# Designing a minibinder against a Burkholderia DUF1488 protein

The target is a DUF1488 domain-containing protein from Burkholderia.

Target sequence: MDAAELQPRVAPDGQSITFVLSSSGRNIDCRVAREVLEQHFWVQPDATETRILRAFADGRGRIVAMAERKMLSHGGERVVLTMDDFSNRR

Starting binder: SLRLKPNPNQLEDIKMALSRSKKARRKLQELIEAAAQQEPEDEEEVNQLFGKQVNEVLAEAEAEGEEAEGMSEEEIQRRVQEAIDFFNALLAAQ

Structure prediction before any mutation:
């Protein structure tokens, strides 16, 4: 039930949510900008950390798929998801 | 009454999903019908139900990845508005 290895956390500066993506036997450090959750993941403005993390959980499939896509497109060991990633998708 | 006033990015996400995916179109109808059975207890529960279910519709469209047969902008708008109107009616029944 608890997937501790994928438990997201609000970054210390409060501006992003960090999580880990496991790919090809490697752990990839990922983060998604808080603004993305507020604009694309159906959370109220000024949401608490608890609300933001719930929005992450409800949208986890979409967030992880985008992180995987960006990792494959750009290569590298770190993925940062921004508004551009969700605004420019087709 | 509502309360469900999606922002422009949220509206565009739904519109794009319906434009791209027949399965997302069907999923949205199924979620509206299933939501009629839920009887959420307050506005927060309705909002969470709507957001969670919209994320499922969006995930379906993203998983399919292909453009479906074209649907007019007017029909897309109508279906989006139907979903919004339904959940607003659910909120009003609370």
């Amino acid at each position: 039930m608890d997937a501790a290895e994928l438990q997201p956390r609000v970054a210390p500066d409060g501006q992003s949510i960090t999580f880990v993506l496991s790919s090809s036997g490697r752990n990839i450090d990922c983060r998604v900008a808080r603004e993305v959750l507020e604009q694309h993941f159906w959370v109220q403005p000024d949401a608490t950390e608890t609300r933001i993390l719930r929005a992450f959980a409800d949208g986890r499939g979409r967030i992880v798929a985008m992180a995987e896509r960006k990792m494959l497109s750009h290569g590298g060991e770190r993925v940062v998801l921004t508004m551009d990633d969700f605004s420019n998708r087709r | 009454s509502l309360r469900l006033k999606p922002n422009p990015n949220q509206l565009e996400d739904i519109k794009m999903a319906l434009s791209r995916s027949k399965k997302a179109r069907r999923k949205l109808q199924e979620l509206i019908e299933a939501a009629a059975q839920q009887e959420p207890e307050d506005e927060e529960e309705v909002n969470q139900l709507f957001g969670k279910q919209v994320n499922e519709v969006l995930a379906e469209a993203e998983a399919e990845g292909e453009e479906a047969e074209g649907m007019s902008e007017e029909e897309i708008q109508r279906r989006v508005q139907e979903a919004i109107d339904f959940f607003n009616a659910l909120l009003a029944a609370q």

All structures and effects of substitutions described here are computed predictions, not measurements.

## Variant 1

Problem: Would one anticipate that binder substitutions N7R (loop) and N55D (helix 3) weaken predicted binding relative to the parent sequence, here the starting binder?

Solution: Yes, much weaker binding is predicted. Binder N7 only grazes the target, but N55 hydrogen-bonds to target R62. Aspartate could in principle pair with that arginine, yet the variant cannot be placed reliably, leaving the cause unclear.

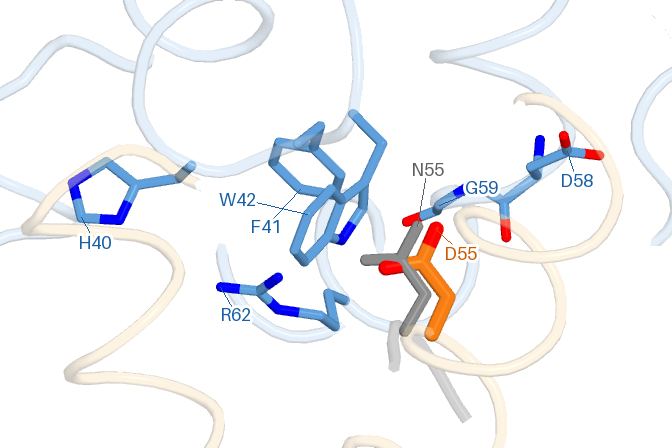
N55D is shown near target F41, D58 and R62, with the old side chain gray, the new one orange and target residues blue. The close-ups each come from a single predicted structure, whose polar contacts are dashed; some don't hold up in repeat predictions, and the text doesn't count them.

## Variant 2

Problem: Would you expect D13R (helix 1) and Q48Y (helix 3) to destabilise the binder–target complex?

Solution: Yes, it is likely greatly destabilised, and no dependable arrangement emerges. In the parent, D13 hydrogen-bonds to target H40 and Q48 rests against target R54. A positive charge near target R62 may be repelled, though the bulky tyrosine could also be responsible.

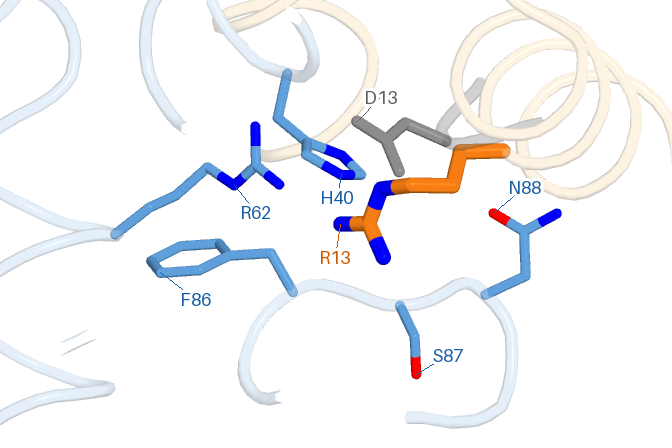
D13R is shown near target H40, R62 and N88.

## Variant 3

Problem: Is a variant with N55Y and A59R, both in helix 3, predicted to bind less or more avidly than the parent sequence?

Solution: Far less avidly, in a prediction that leaves its placement uncertain. Tyrosine removes the amide that bonds to target R62, and arginine replaces a small residue brushing that same side chain. Crowding and charge repulsion are both plausible.

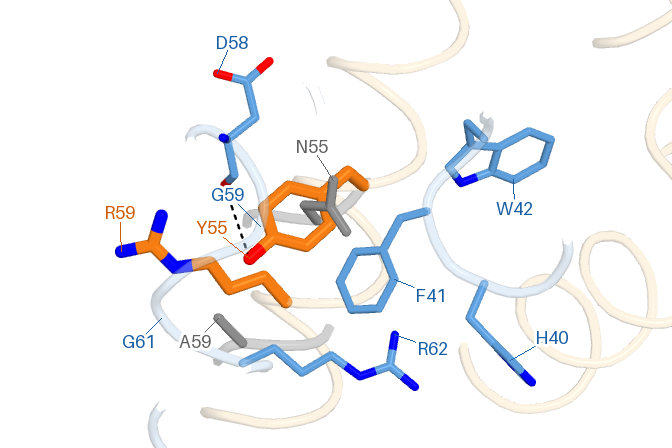
N55Y and A59R are shown near target F41, G61 and R62.

## Variant 4

Problem: Would one anticipate poorer modelled binding with Q10I (helix 1) and E44Q (helix 3)?

Solution: Yes, weaker binding is expected. Binder I10 keeps the contact with target W42 and adds H40, but neutral Q44 gives up the salt bridge to target R51. Binder I14 and V54 also leave target W42, and binder N55 loses its bond to target R62. These losses may outweigh gains such as binder L4 reaching W42.

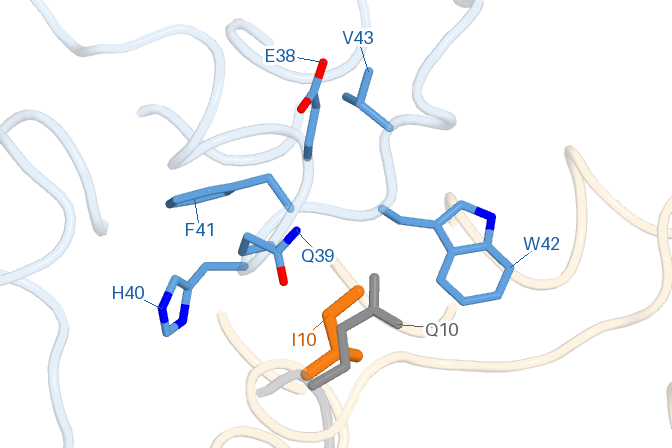
Q10I is shown near target H40 and W42.

## Variant 5

Problem: Would you expect N7D (loop) and E44G (helix 3) to destabilise the complex?

Solution: Yes, severe destabilisation is likely. Glycine cannot retain binder E44's salt bridge to target R51 and may loosen the helix, while D7 puts an acid near target E38. Without a trustworthy model of this complex, both explanations are tentative.

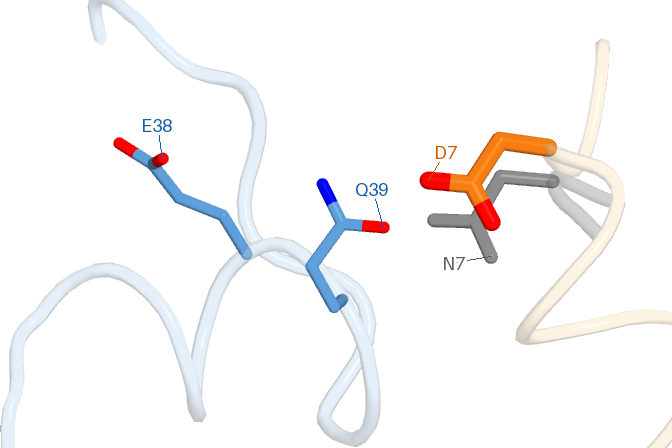
N7D is shown near target E38 and Q39.

## Variant 6

Problem: With F50M and G51Y in helix 3, is the variant predicted to bind less or more avidly than the parent sequence?

Solution: Less avidly, as modelled. Binder M50 still meets target W42, and Y51 lies against target W42, V43 and Q44. However, binder N55 and E62 lose their polar links to target R62, suggesting that the added bulk shifts the helix.

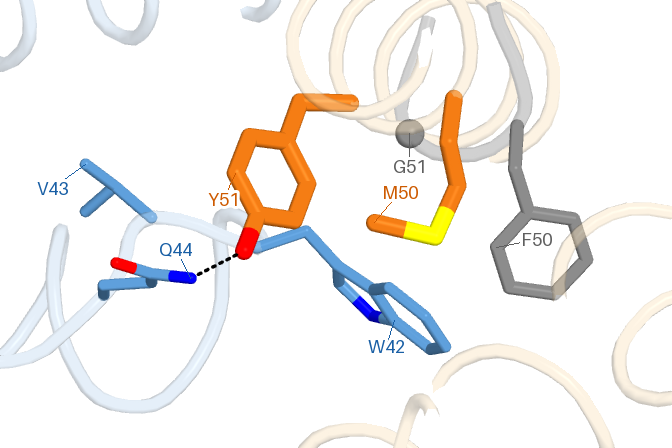
G51Y and F50M are shown near target W42, V43 and Q44.

## Variant 7

Problem: Would a variant with P8K (helix 1) and E39K (loop) be expected to bind less well?

Solution: No, better binding is predicted, and both substitutions join the parent sequence. Neither position holds a steady target contact before or after, but binder N55 now nestles against target F41 and hydrogen-bonds to its backbone. The benefit seems indirect and cannot be assigned to either lysine.

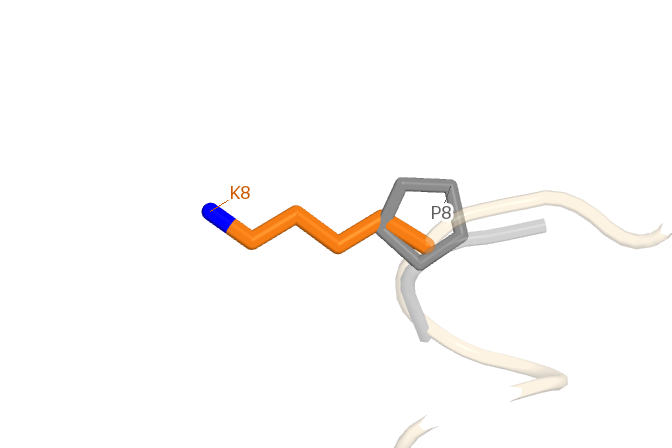
P8K is shown, with no target residue close enough to draw.

## Variant 8

Problem: Would you expect N55D and L58V, both in helix 3, to destabilise the complex?

Solution: Yes, it is likely much less stable. Binder D55 forms a salt bridge with target R62, which binder V58 still touches, but the hydrogen bond to the target's F41 backbone disappears. Unlike asparagine, aspartate has no side-chain donor, which may matter more than charge pairing. The shorter valine could also contribute.

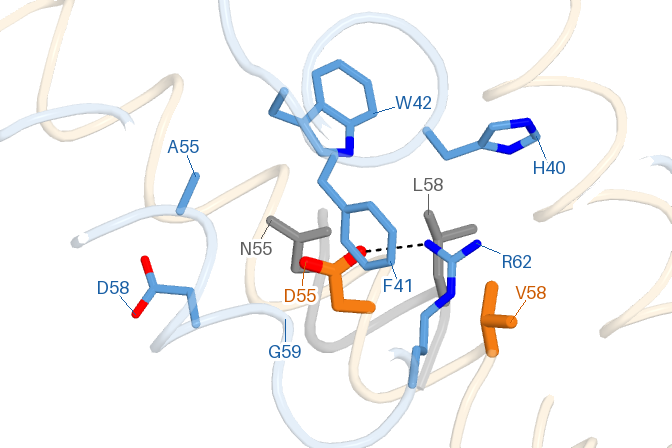
N55D and L58V are shown near target F41, G59 and R62.

## Variant 9

Problem: Do N9I (helix 1) and Q48S (helix 3) make predicted binding less or more avid?

Solution: Less avid binding is predicted. Binder I9 stays against target Q39 and H40 but loses the hydrogen bond to Q39, and the short S48 scarcely reaches target R54. Binder N55 also parts from target F41, so several losses probably add up.

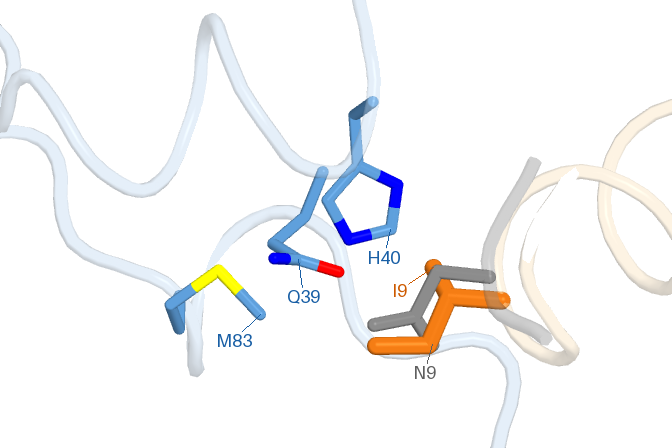
N9I is shown near target Q39, H40 and M83.

## Variant 10

Problem: Would weaker binding be expected with A61M and E62M in helix 3?

Solution: No, far better binding is predicted, and both are carried forward. Binder M62 trades the salt bridge with target R62 for contact with target A65 and M66, a nonpolar patch that plausibly suits methionine. Binder D13 now pairs with R62, while binder L4 and N47 reach target W42. Binder M61 makes no lasting contact, but its contribution cannot be excluded.

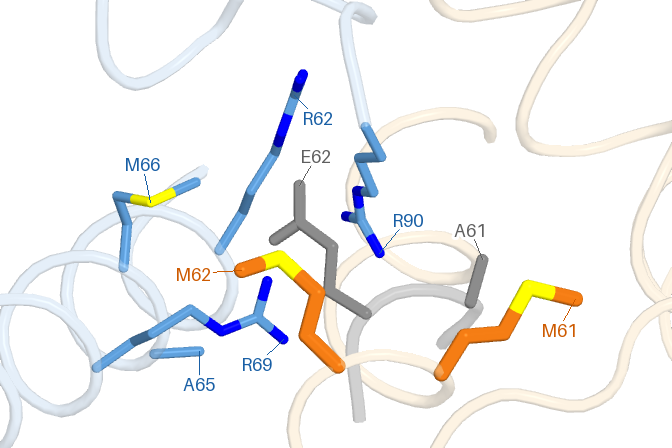
E62M and A61M are shown near target R62, A65 and M66, with the old binder laid onto the new pose.

## Variant 11

Problem: Would you expect Q48W and G51T in helix 3 to destabilise the complex?

Solution: Yes, a large loss of stability is likely. Binder W48 leans on target R54 but lacks glutamine's hydrogen bond to target D58. Binder T51 bonds to the backbone of target W42, while binder L4 and N47 lose that residue. Extra bulk may disturb the fit around the tryptophan.

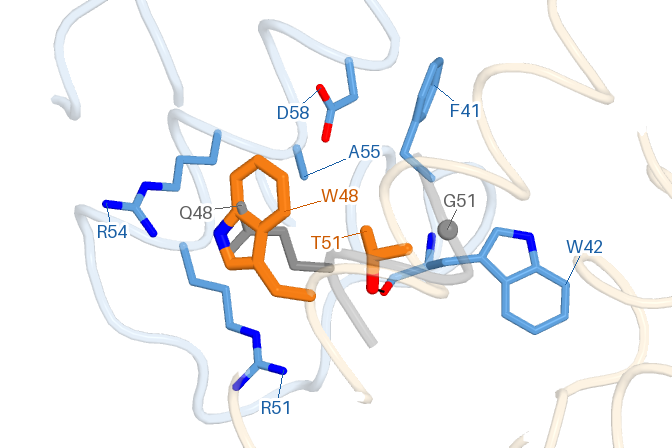
Q48W and G51T are shown near target W42, R54 and D58, with the old binder laid onto the new pose.

## Variant 12

Problem: Is a variant with G51P and N55Y in helix 3 expected to bind less or more avidly than the parent sequence?

Solution: Far less avidly, by prediction, and no convincing bound arrangement appears. Proline may distort the helix beside target W42, and tyrosine is unlikely to reproduce binder N55's hydrogen bonds to target R62 and the H40 backbone.

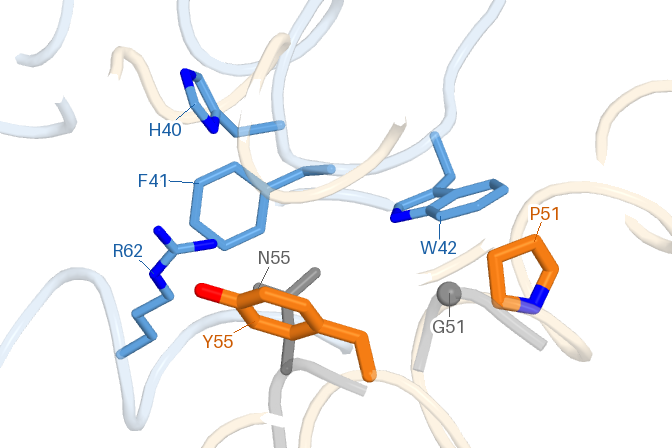
N55Y and G51P are shown near target H40, W42 and R62, with the variant laid onto the earlier design's pose.

## Variant 13

Problem: Would one anticipate that E12K and I14Y in helix 1 weaken modelled binding?

Solution: Yes, far weaker binding is predicted. Binder K12 gains a hydrogen bond to the backbone of target S87, but Y14 loses isoleucine's contact with target W42, and binder L4 slips away too. Tyrosine may fit this nonpolar cluster poorly, although the charge reversal is not tested separately.

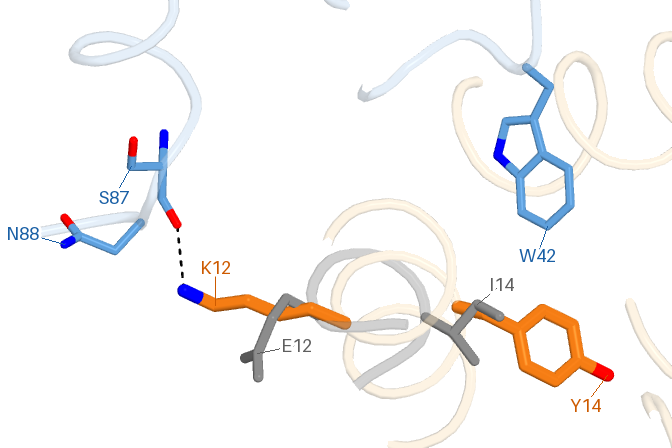
E12K and I14Y are shown near target W42, S87 and N88.

## Variant 14

Problem: Would you expect L31K (helix 2) and V80A (helix 4) to destabilise the complex?

Solution: No, it is likely stabilised, and both enter the parent sequence. Neither position engages the target steadily in either form. Binder Q48 settles back against target R54, but the contacts otherwise offer little explanation.

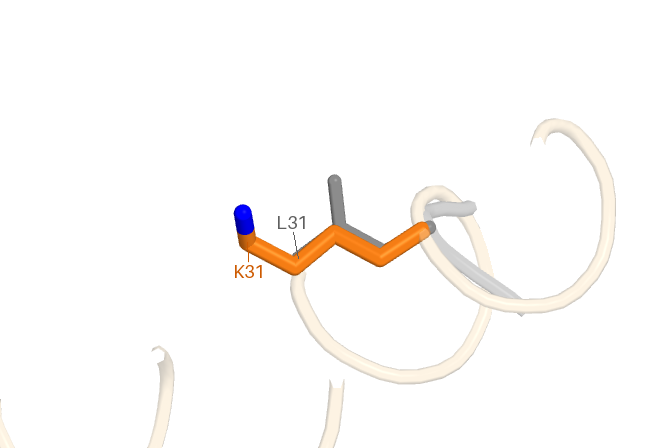
L31K is shown, with no target residue close enough to draw.

## Variant 15

Problem: With G51T and L58Q in helix 3, is binding expected to be less or more avid?

Solution: Much less avid binding is expected. Binder Q58 still meets target R62, and binder T51 presses against target F41, but binder L4, P6 and I14 all lose target W42. A side chain at position 51 may again upset the fit, though the polar glutamine could share responsibility.

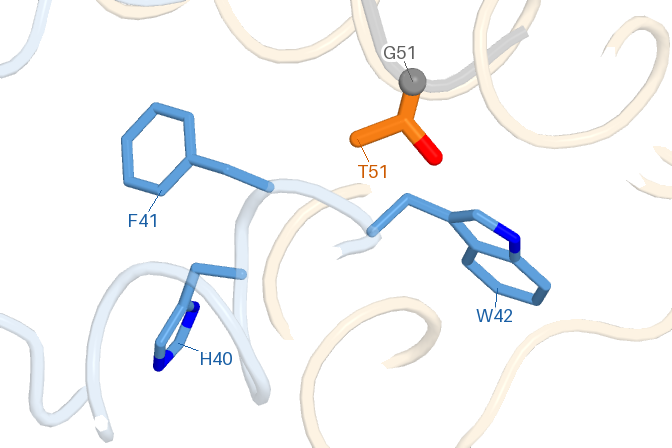
G51T is shown near target H40, F41 and W42.

## Variant 16

Problem: Would a variant with Q10Y (helix 1) and Q48E (helix 3) be expected to bind less well?

Solution: No, comparable binding is predicted, so the parent sequence stays. Binder Y10 remains against target W42 and adds hydrogen bonds to the target backbone at E38, W42 and V43. Binder E48 exchanges hydrogen bonds to target R54 and D58 for salt bridges with R51 and R54. The contacts do not explain why no gain follows.

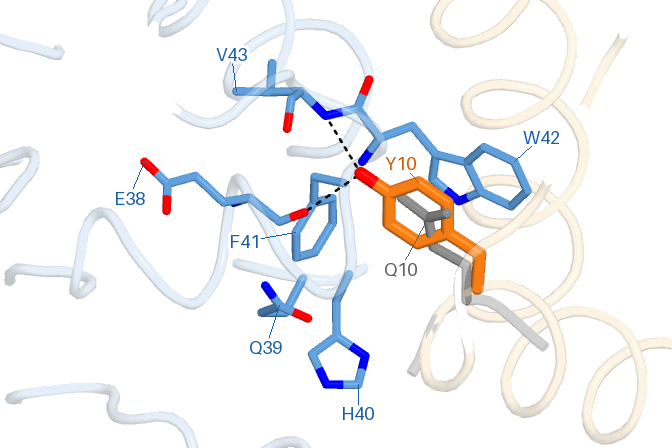
Q10Y is shown near target E38, W42 and V43.

## What this target wants from a binder

The best design is variant 14, which carries P8K, L31K, E39K, A61M, E62M and V80A and is predicted to bind far better than the starting binder.

Final sequence: SLRLKPNKNQLEDIKMALSRSKKARRKLQEKIEAAAQQKPEDEEEVNQLFGKQVNEVLAEMMAEGEEAEGMSEEEIQRRAQEAIDFFNALLAAQ

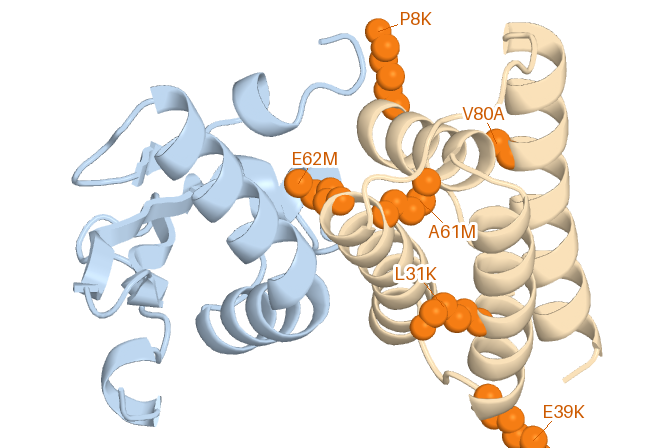
The final complex is shown with the target pale blue, the binder pale orange and side chains that differ from the start as orange spheres.

The predictions favor surrounding target W42 with nonpolar binder residues L4, P6, I14 and F50, assisted by Q10 and N47. They also favor binder L58 and a small A59 against target R62, and a hydrophobic M62 on target A65 and M66.

The favored polar contacts use binder amides and acids. Among the amides, N9 bonds to target Q39, Q48 to target R54 and D58, and N55 to target R62 and the nearby backbone. Among the acids, D13 pairs with target R62 and E44 with target R51.

The predictions argue against replacing binder G51 or N55, removing those acids, or loosening the cluster around target W42, although paired substitutions leave individual effects uncertain. They favor preserving this fit over simply adding contacts, and they sometimes reward substitutions away from the interface.